Biochemist: The target is bacterial S-adenosylmethionine decarboxylase proenzyme, and the binder is a nanobody, numbered sequentially.

Target: MEHLGRHLILEYWEATNLDNPELTERALTEAALAGGATLLSVRTHQFAPQGVSGVAIIAESHISIHTWPEYNYAAVDIFTCGDRVDPHKMDEVLSRYFRPKRKNITEMLRGLRMEDEVGEDVTADLPEIAAVEAGQL

Starting binder: QVQLQESGGGLVQPGGSLRLSCAASGSLDDKYYVGWYRQVPGKERELVATILSDDKKTFADSARGRFTISRGNAKNTVYLQMNNLKPEDTAVYYCWSLKLGSSTESTWGQGTQVTVSS

Computed backbone of the complex, before any changes:
Amino acid sequence: MEHLGRHLILEYWEATNLDNPELTERALTEAALAGGATLLSVRTHQFAPQGVSGVAIIAESHISIHTWPEYNYAAVDIFTCGDRVDPHKMDEVLSRYFRPKRKNITEMLRGLRMEDEVGEDVTADLPEIAAVEAGQL
Amino acid sequence: QVQLQESGGGLVQPGGSLRLSCAASGSLDDKYYVGWYRQVPGKERELVATILSDDKKTFADSARGRFTISRGNAKNTVYLQMNNLKPEDTAVYYCWSLKLGSSTESTWGQGTQVTVSS
């Protein structure tokens, strides 16, 4: 079986610095660089009364974050393709900025491809694909 | 949006040195991340070295210990000093920048060829 990408889904609990769009922009930029990604753009948005959404577009896909300062929580996505980039280095940088005391990491292999039998369509309407074991932490 | 222009590429023997320069159309002050990527035909661009907004520097493993990155005194120039060059360093080298403080796109130069050959 082959996969097209790796998707780290991270839960940052008991985190800090969650309501600062400039810091979030810096964190996303430095995470992309530390992982060896080709950084294309970065955007952040601060919500009222609080919270930040941010995304870094990389040639290898993306890094995103959405924060809930009121719960000391951030939801982080790191999606990468190819072998050149290291999403765990990206998590390390983000963790230095947001300092979660508790993390949960789920890694999913995306675009998992299986050989079809001749003349059969695997499924047109079923979105569910079983994740490879690493994506079920 | 600044425009970037590389220079200093060329042909050099293994073990030699080159200094690449990147000239910007405006100041690359402390609100800019700046750096260098390189690309071999048929492959993706890869990071070589960066200067972060606080003057911290990062290097790809392939460059660490051999390459140095610096800003010029005039604030519109970035240099990549490449020492102990190897054939594997042959590529087109691109200057790169990103301005902090708003939703922005990366800016790329047109590239300068570096060829390391006997």

Where is the site?

Structural biologist: It spans the target's helix around E25 to L33, the following loop, and the strand from L40 to R43. Every structure and binding outcome here is computed, not measured.

Biochemist: First, L98I and S103N in the binder's CDR3, where L98 rests on target T29 and S103 on R43. Does this design at least match the start?

Structural biologist: It is predicted to surpass it, becoming the current lead. I98 lies against target L39, while N103 only grazes R43. The branched isoleucine may suit that hydrophobic neighbor.

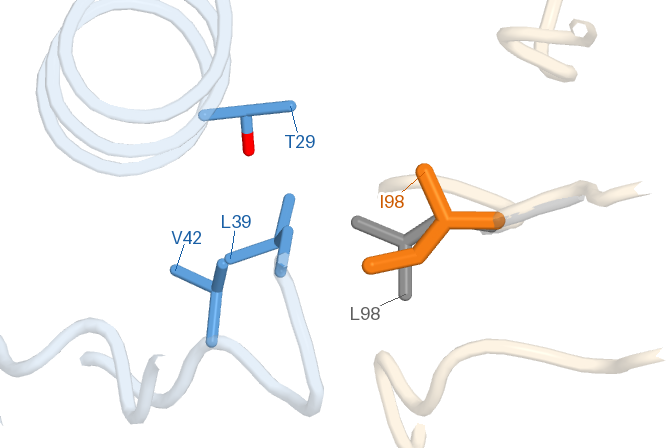
L98I near target T29, L39 and V42, with the old side chain gray, the new orange and the target blue. Dashes in these pictures mark polar contacts in a single prediction; the discussion ignores those that don't recur across predictions.

Biochemist: Next, L100E and T104F. L100 covers target E25, R26 and T29; T104 hydrogen-bonds to E25 and pairs backbones with V42. Is binding worse?

Structural biologist: Far worse, in prediction. E100 forms a salt bridge with R26, but F104 keeps neither hydrogen bond. The ring may be too bulky for the strand edge.

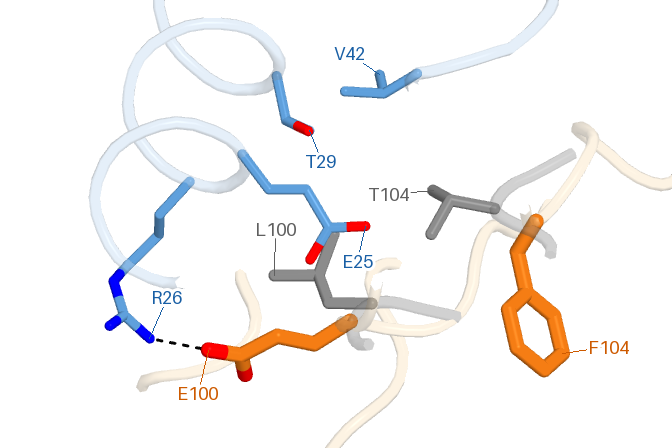
T104F and L100E with target E25, R26, T29 and V42.

Biochemist: Do Y33F and N103R weaken the interaction? CDR1's Y33 lies on target T29 and E30, hydrogen-bonding to E30; N103 grazes R43.

Structural biologist: Greatly, by prediction, leaving no reliable pose. Phenylalanine lacks the bonding hydroxyl, and arginine could repel target R43; either might be responsible.

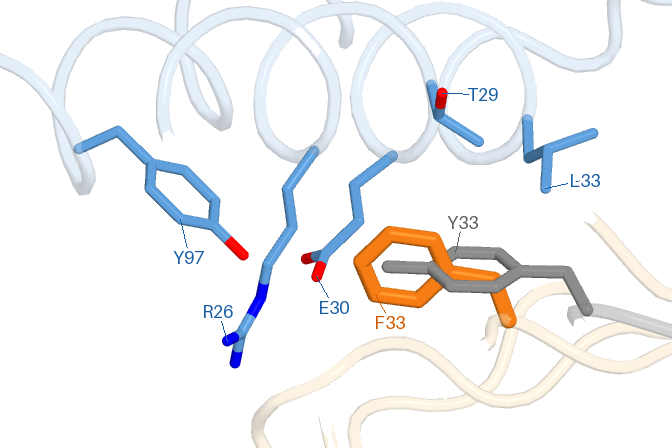
Y33F with target T29, E30 and L33.

Biochemist: Your estimate for L52I and T104S? CDR2's L52 touches target E30, and T104 bonds to E25 and V42.

Structural biologist: Stronger binding, by this estimate, so both carry forward. S104 keeps those bonds and settles against V42. I52 has no lasting contact, but binder K56 gains a salt bridge to target E30 and a hydrogen bond to target Y97, which may help.

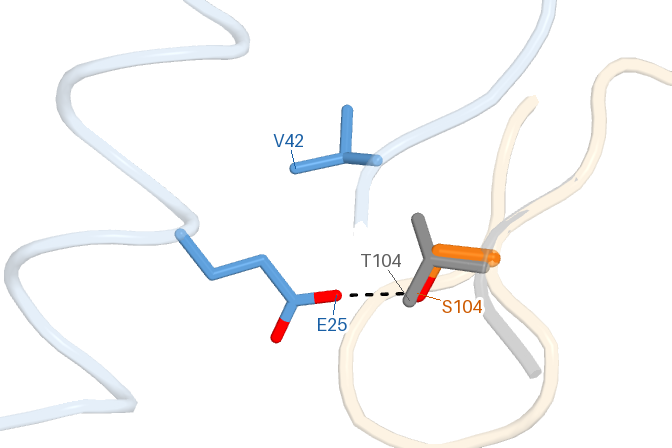
T104S with target E25 and V42.

Biochemist: How does T58F with L100A fare? T58 skims target L33, while L100 covers E25, R26 and T29.

Structural biologist: It is expected to fare worse. F58 reaches target E30, L33 and A34, but A100 loses its hold on the helix, and binder L47 leaves L33. The new packing apparently cannot repay those losses.

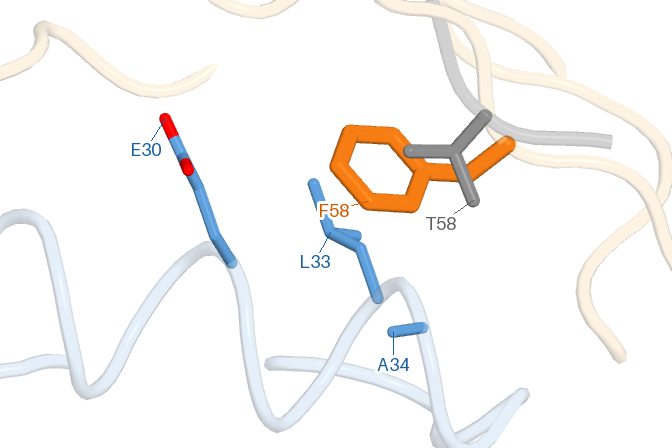
T58F with target E30, L33 and A34.

Biochemist: Would G101K with S104P mature affinity? G101's backbone and S104 both hydrogen-bond to target E25, and S104 pairs with V42.

Structural biologist: No, predicted affinity erodes sharply. P104 retains a backbone bond to V42, but neither new residue hydrogen-bonds to E25. Losing that anchor and glycine's flexibility probably hurts.

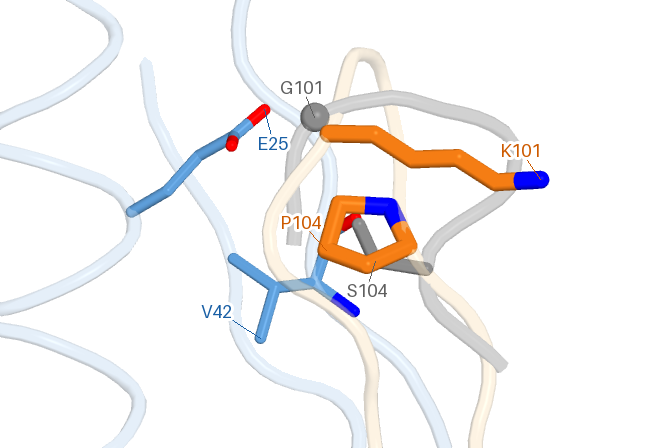
S104P and G101K with target E25 and V42.

Biochemist: Does I98V with S106G hold up against the current lead? I98 contacts target L39 and S41; S106 bonds to the backbone of L39 and L40.

Structural biologist: It falls far short in the model, with no dependable placement. Valine may underfill the space, or glycine may loosen the strand pairing.

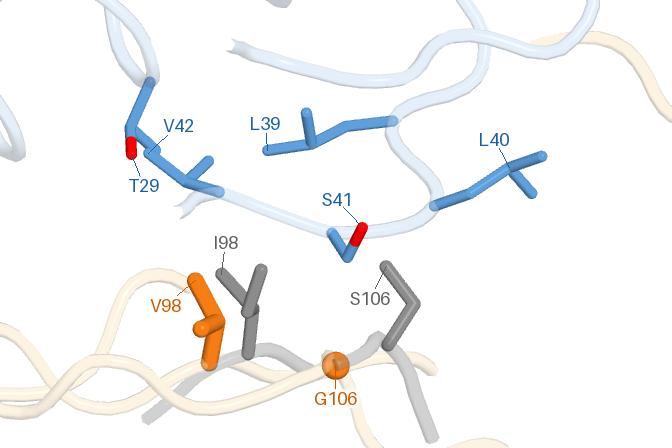
S106G and I98V with target L39, L40 and S41.

Biochemist: Is K56R with I98Q a worse binder? K56 engages target E30 and Y97, and I98 sits against L39 and S41.

Structural biologist: Yes, much worse, as computed. R56 keeps the salt bridge and Q98 still meets L39, but binder S104 loses its bonds to E25 and V42. A polar residue at 98 may unsettle the loop.

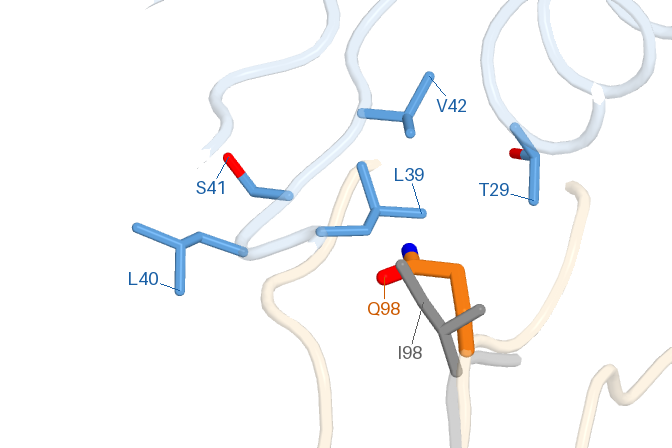
I98Q with target L39, S41 and V42.

Biochemist: Do K56S and K99R weaken things? K56 has that E30 salt bridge and Y97 bond; K99 has no stable partner.

Structural biologist: No, the modelled interaction tightens, making this the current lead. S56 only brushes E30 and R99 has no stable partner either. The contacts don't explain the gain, though the salt bridge looks dispensable.

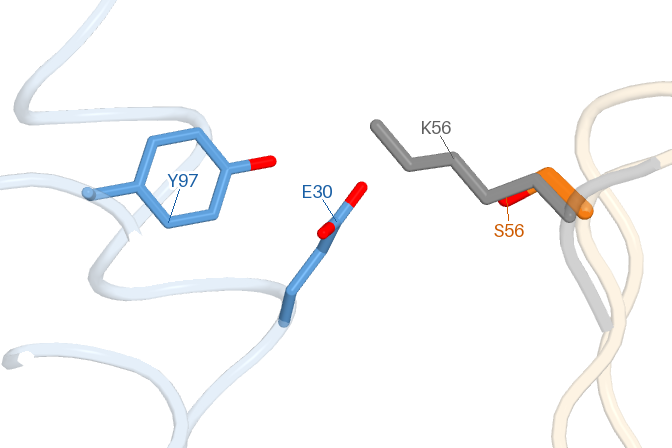
K56S with target E30 and Y97.

Biochemist: What do you estimate for S56D and S106K? S56 brushes target E30, and S106 bonds along L39 and L40.

Structural biologist: A large predicted weakening, without a trustworthy pose. Aspartate could repel E30, and lysine could crowd the paired strands.

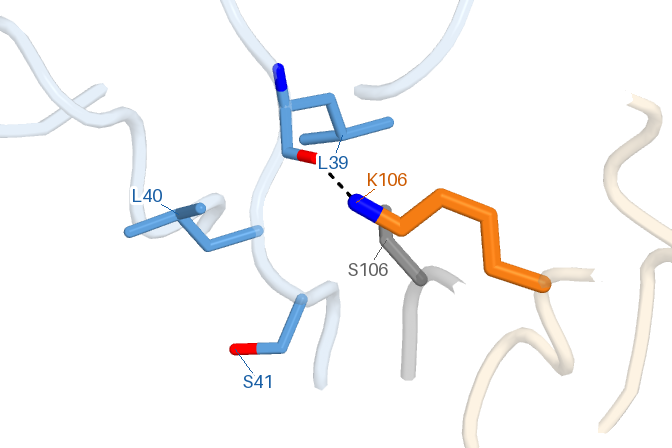
S106K with target L39, L40 and S41.

Biochemist: How about Y33N and E105G? Y33 spans target T29, E30 and L33, bonding to E30; E105 skims L40 and S41.

Structural biologist: The design fares far worse in prediction. G105 skims the same residues, but N33 merely grazes T29, and binder D61 loses its salt bridge to target K89. Asparagine seems too short to replace the ring.

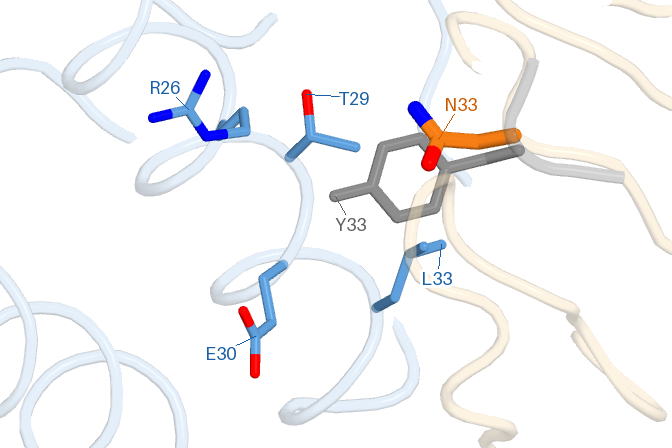
Y33N with target T29, E30 and L33.

Biochemist: Are T50S and S56H affinity-maturing? T50 rests on target L33, and S56 brushes E30.

Structural biologist: No, computed affinity drops. H56 hydrogen-bonds to E30, but S50 nearly loses L33. Threonine's methyl group may matter more than the added bond.

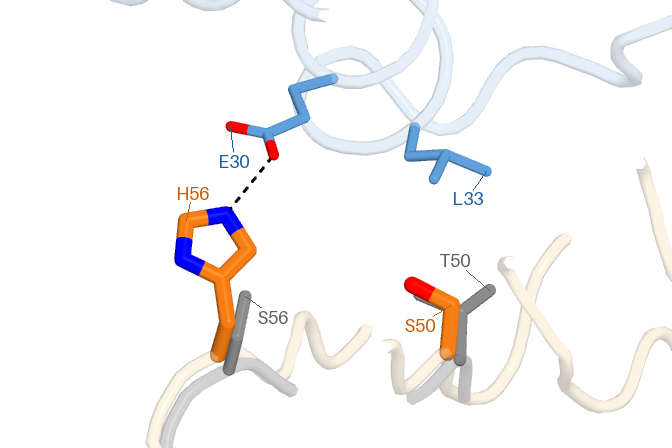
S56H and T50S with target E30 and L33.

Biochemist: Can Y33R with N103Q equal the current lead? Y33 covers the target helix, and N103 now hydrogen-bonds to R43.

Structural biologist: No, it is predicted to fall well short, and its pose is uncertain. Arginine might complement E30's charge, but probably cannot reproduce the ring's flat packing.

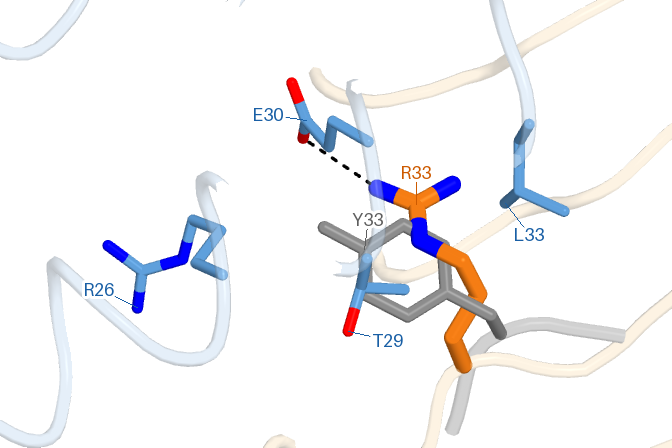
Y33R with target T29, E30 and L33.

Biochemist: Is binding worse with I52A and N103S? I52 has no regular contact, while N103 bonds to target R43.

Structural biologist: No, the predictions are comparable, and the current lead stays. Neither new residue holds the target, suggesting that the R43 bond and bulk at 52 are optional.

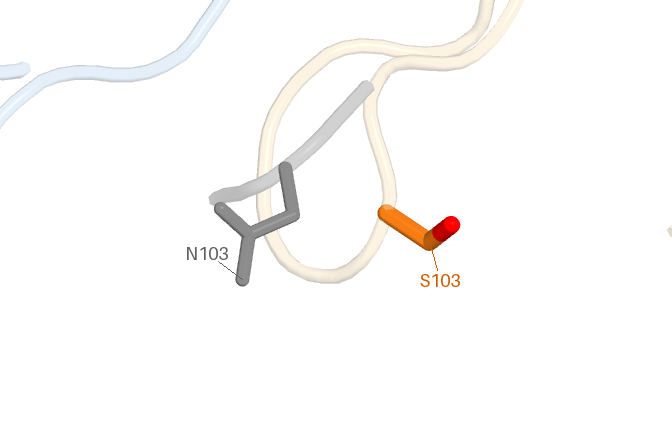
N103S, with the old binder overlaid on the new pose and no target residue near enough to draw.

Biochemist: Does Y33N weaken binding when paired with S56R? Y33 lies across target T29, E30 and L33; S56 brushes E30.

Structural biologist: Yes, severely, by prediction. R56 gains a salt bridge to E30 and a bond to target Y97, but N33 touches only T29. Polar contacts nearby seem unable to replace the tyrosine.

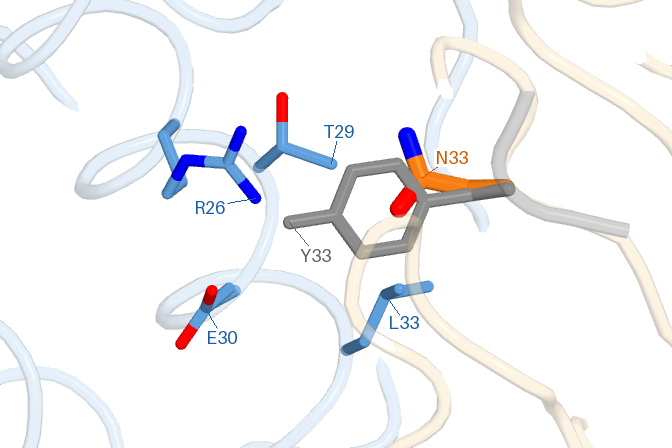
Y33N with target R26, T29, E30 and L33.

Biochemist: Your estimate for L100T and S106A? L100 covers target E25, R26 and T29; S106 bonds along L39 and L40.

Structural biologist: Binding is preserved, by this estimate, and the current lead stays. T100 still touches E25, and A106 keeps its backbone pairing and packing with L40. Serine's hydroxyl appears unnecessary there.

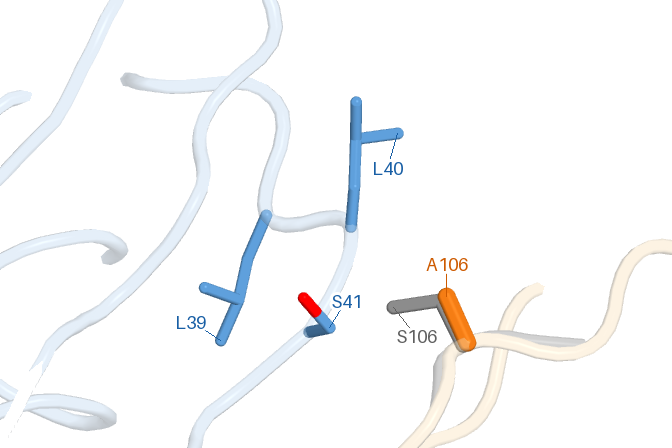
S106A with target L39, L40 and S41.

Biochemist: How do Y33G and S104D fare? Y33 covers the target helix, and S104 bonds to E25 and V42.

Structural biologist: Far worse, in the model, and the pose moves. G33 loses contact and D104 only skims V42. Removing the ring and putting an acid near E25 could both contribute.

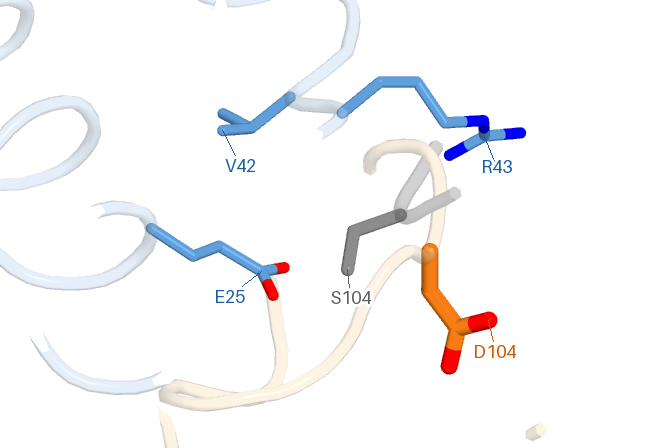
S104D with target E25, V42 and R43.

Biochemist: Which design is best overall?

Structural biologist: The one carrying L52I, K56S, L98I, K99R, S103N and T104S. It is predicted to bind far better than the start, with a confidently modelled interface.

Final binder: QVQLQESGGGLVQPGGSLRLSCAASGSLDDKYYVGWYRQVPGKERELVATIISDDSKTFADSARGRFTISRGNAKNTVYLQMNNLKPEDTAVYYCWSIRLGSNSESTWGQGTQVTVSS

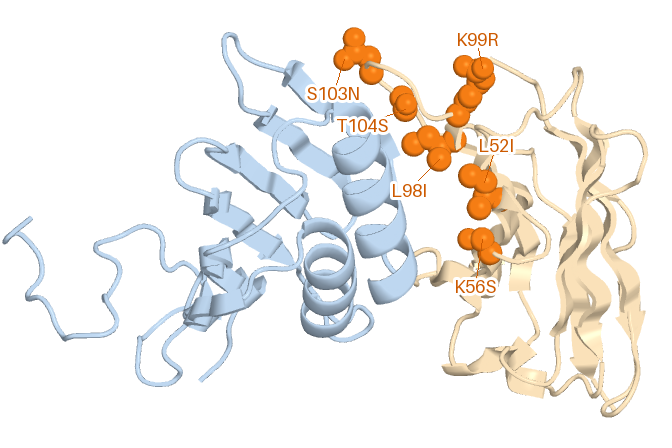
The final complex, target pale blue and binder pale orange, with changed side chains as orange spheres.

Biochemist: What does this target want from a binder?

Structural biologist: On the helix, the predictions favor tyrosine at binder 33, covering target T29, E30 and L33 and bonding to E30. Every design replacing it does far worse, though each carries a second substitution. Binder L47, T50 and W96 also gather around target L33, while framework Y37 and W108 meet T38.

Along the strand, they favor isoleucine at binder 98 against target L39, serine at 104 bonding to E25 and V42, and serine or alanine at 106 pairing with L40. Glycine at 101 and leucine or threonine at 100 keep the loop against E25.

They disfavor designs with bulk, proline or acid at 104, glycine or lysine at 106, or valine or glutamine at 98. Avoid trading helix packing or backbone pairing for an extra salt bridge.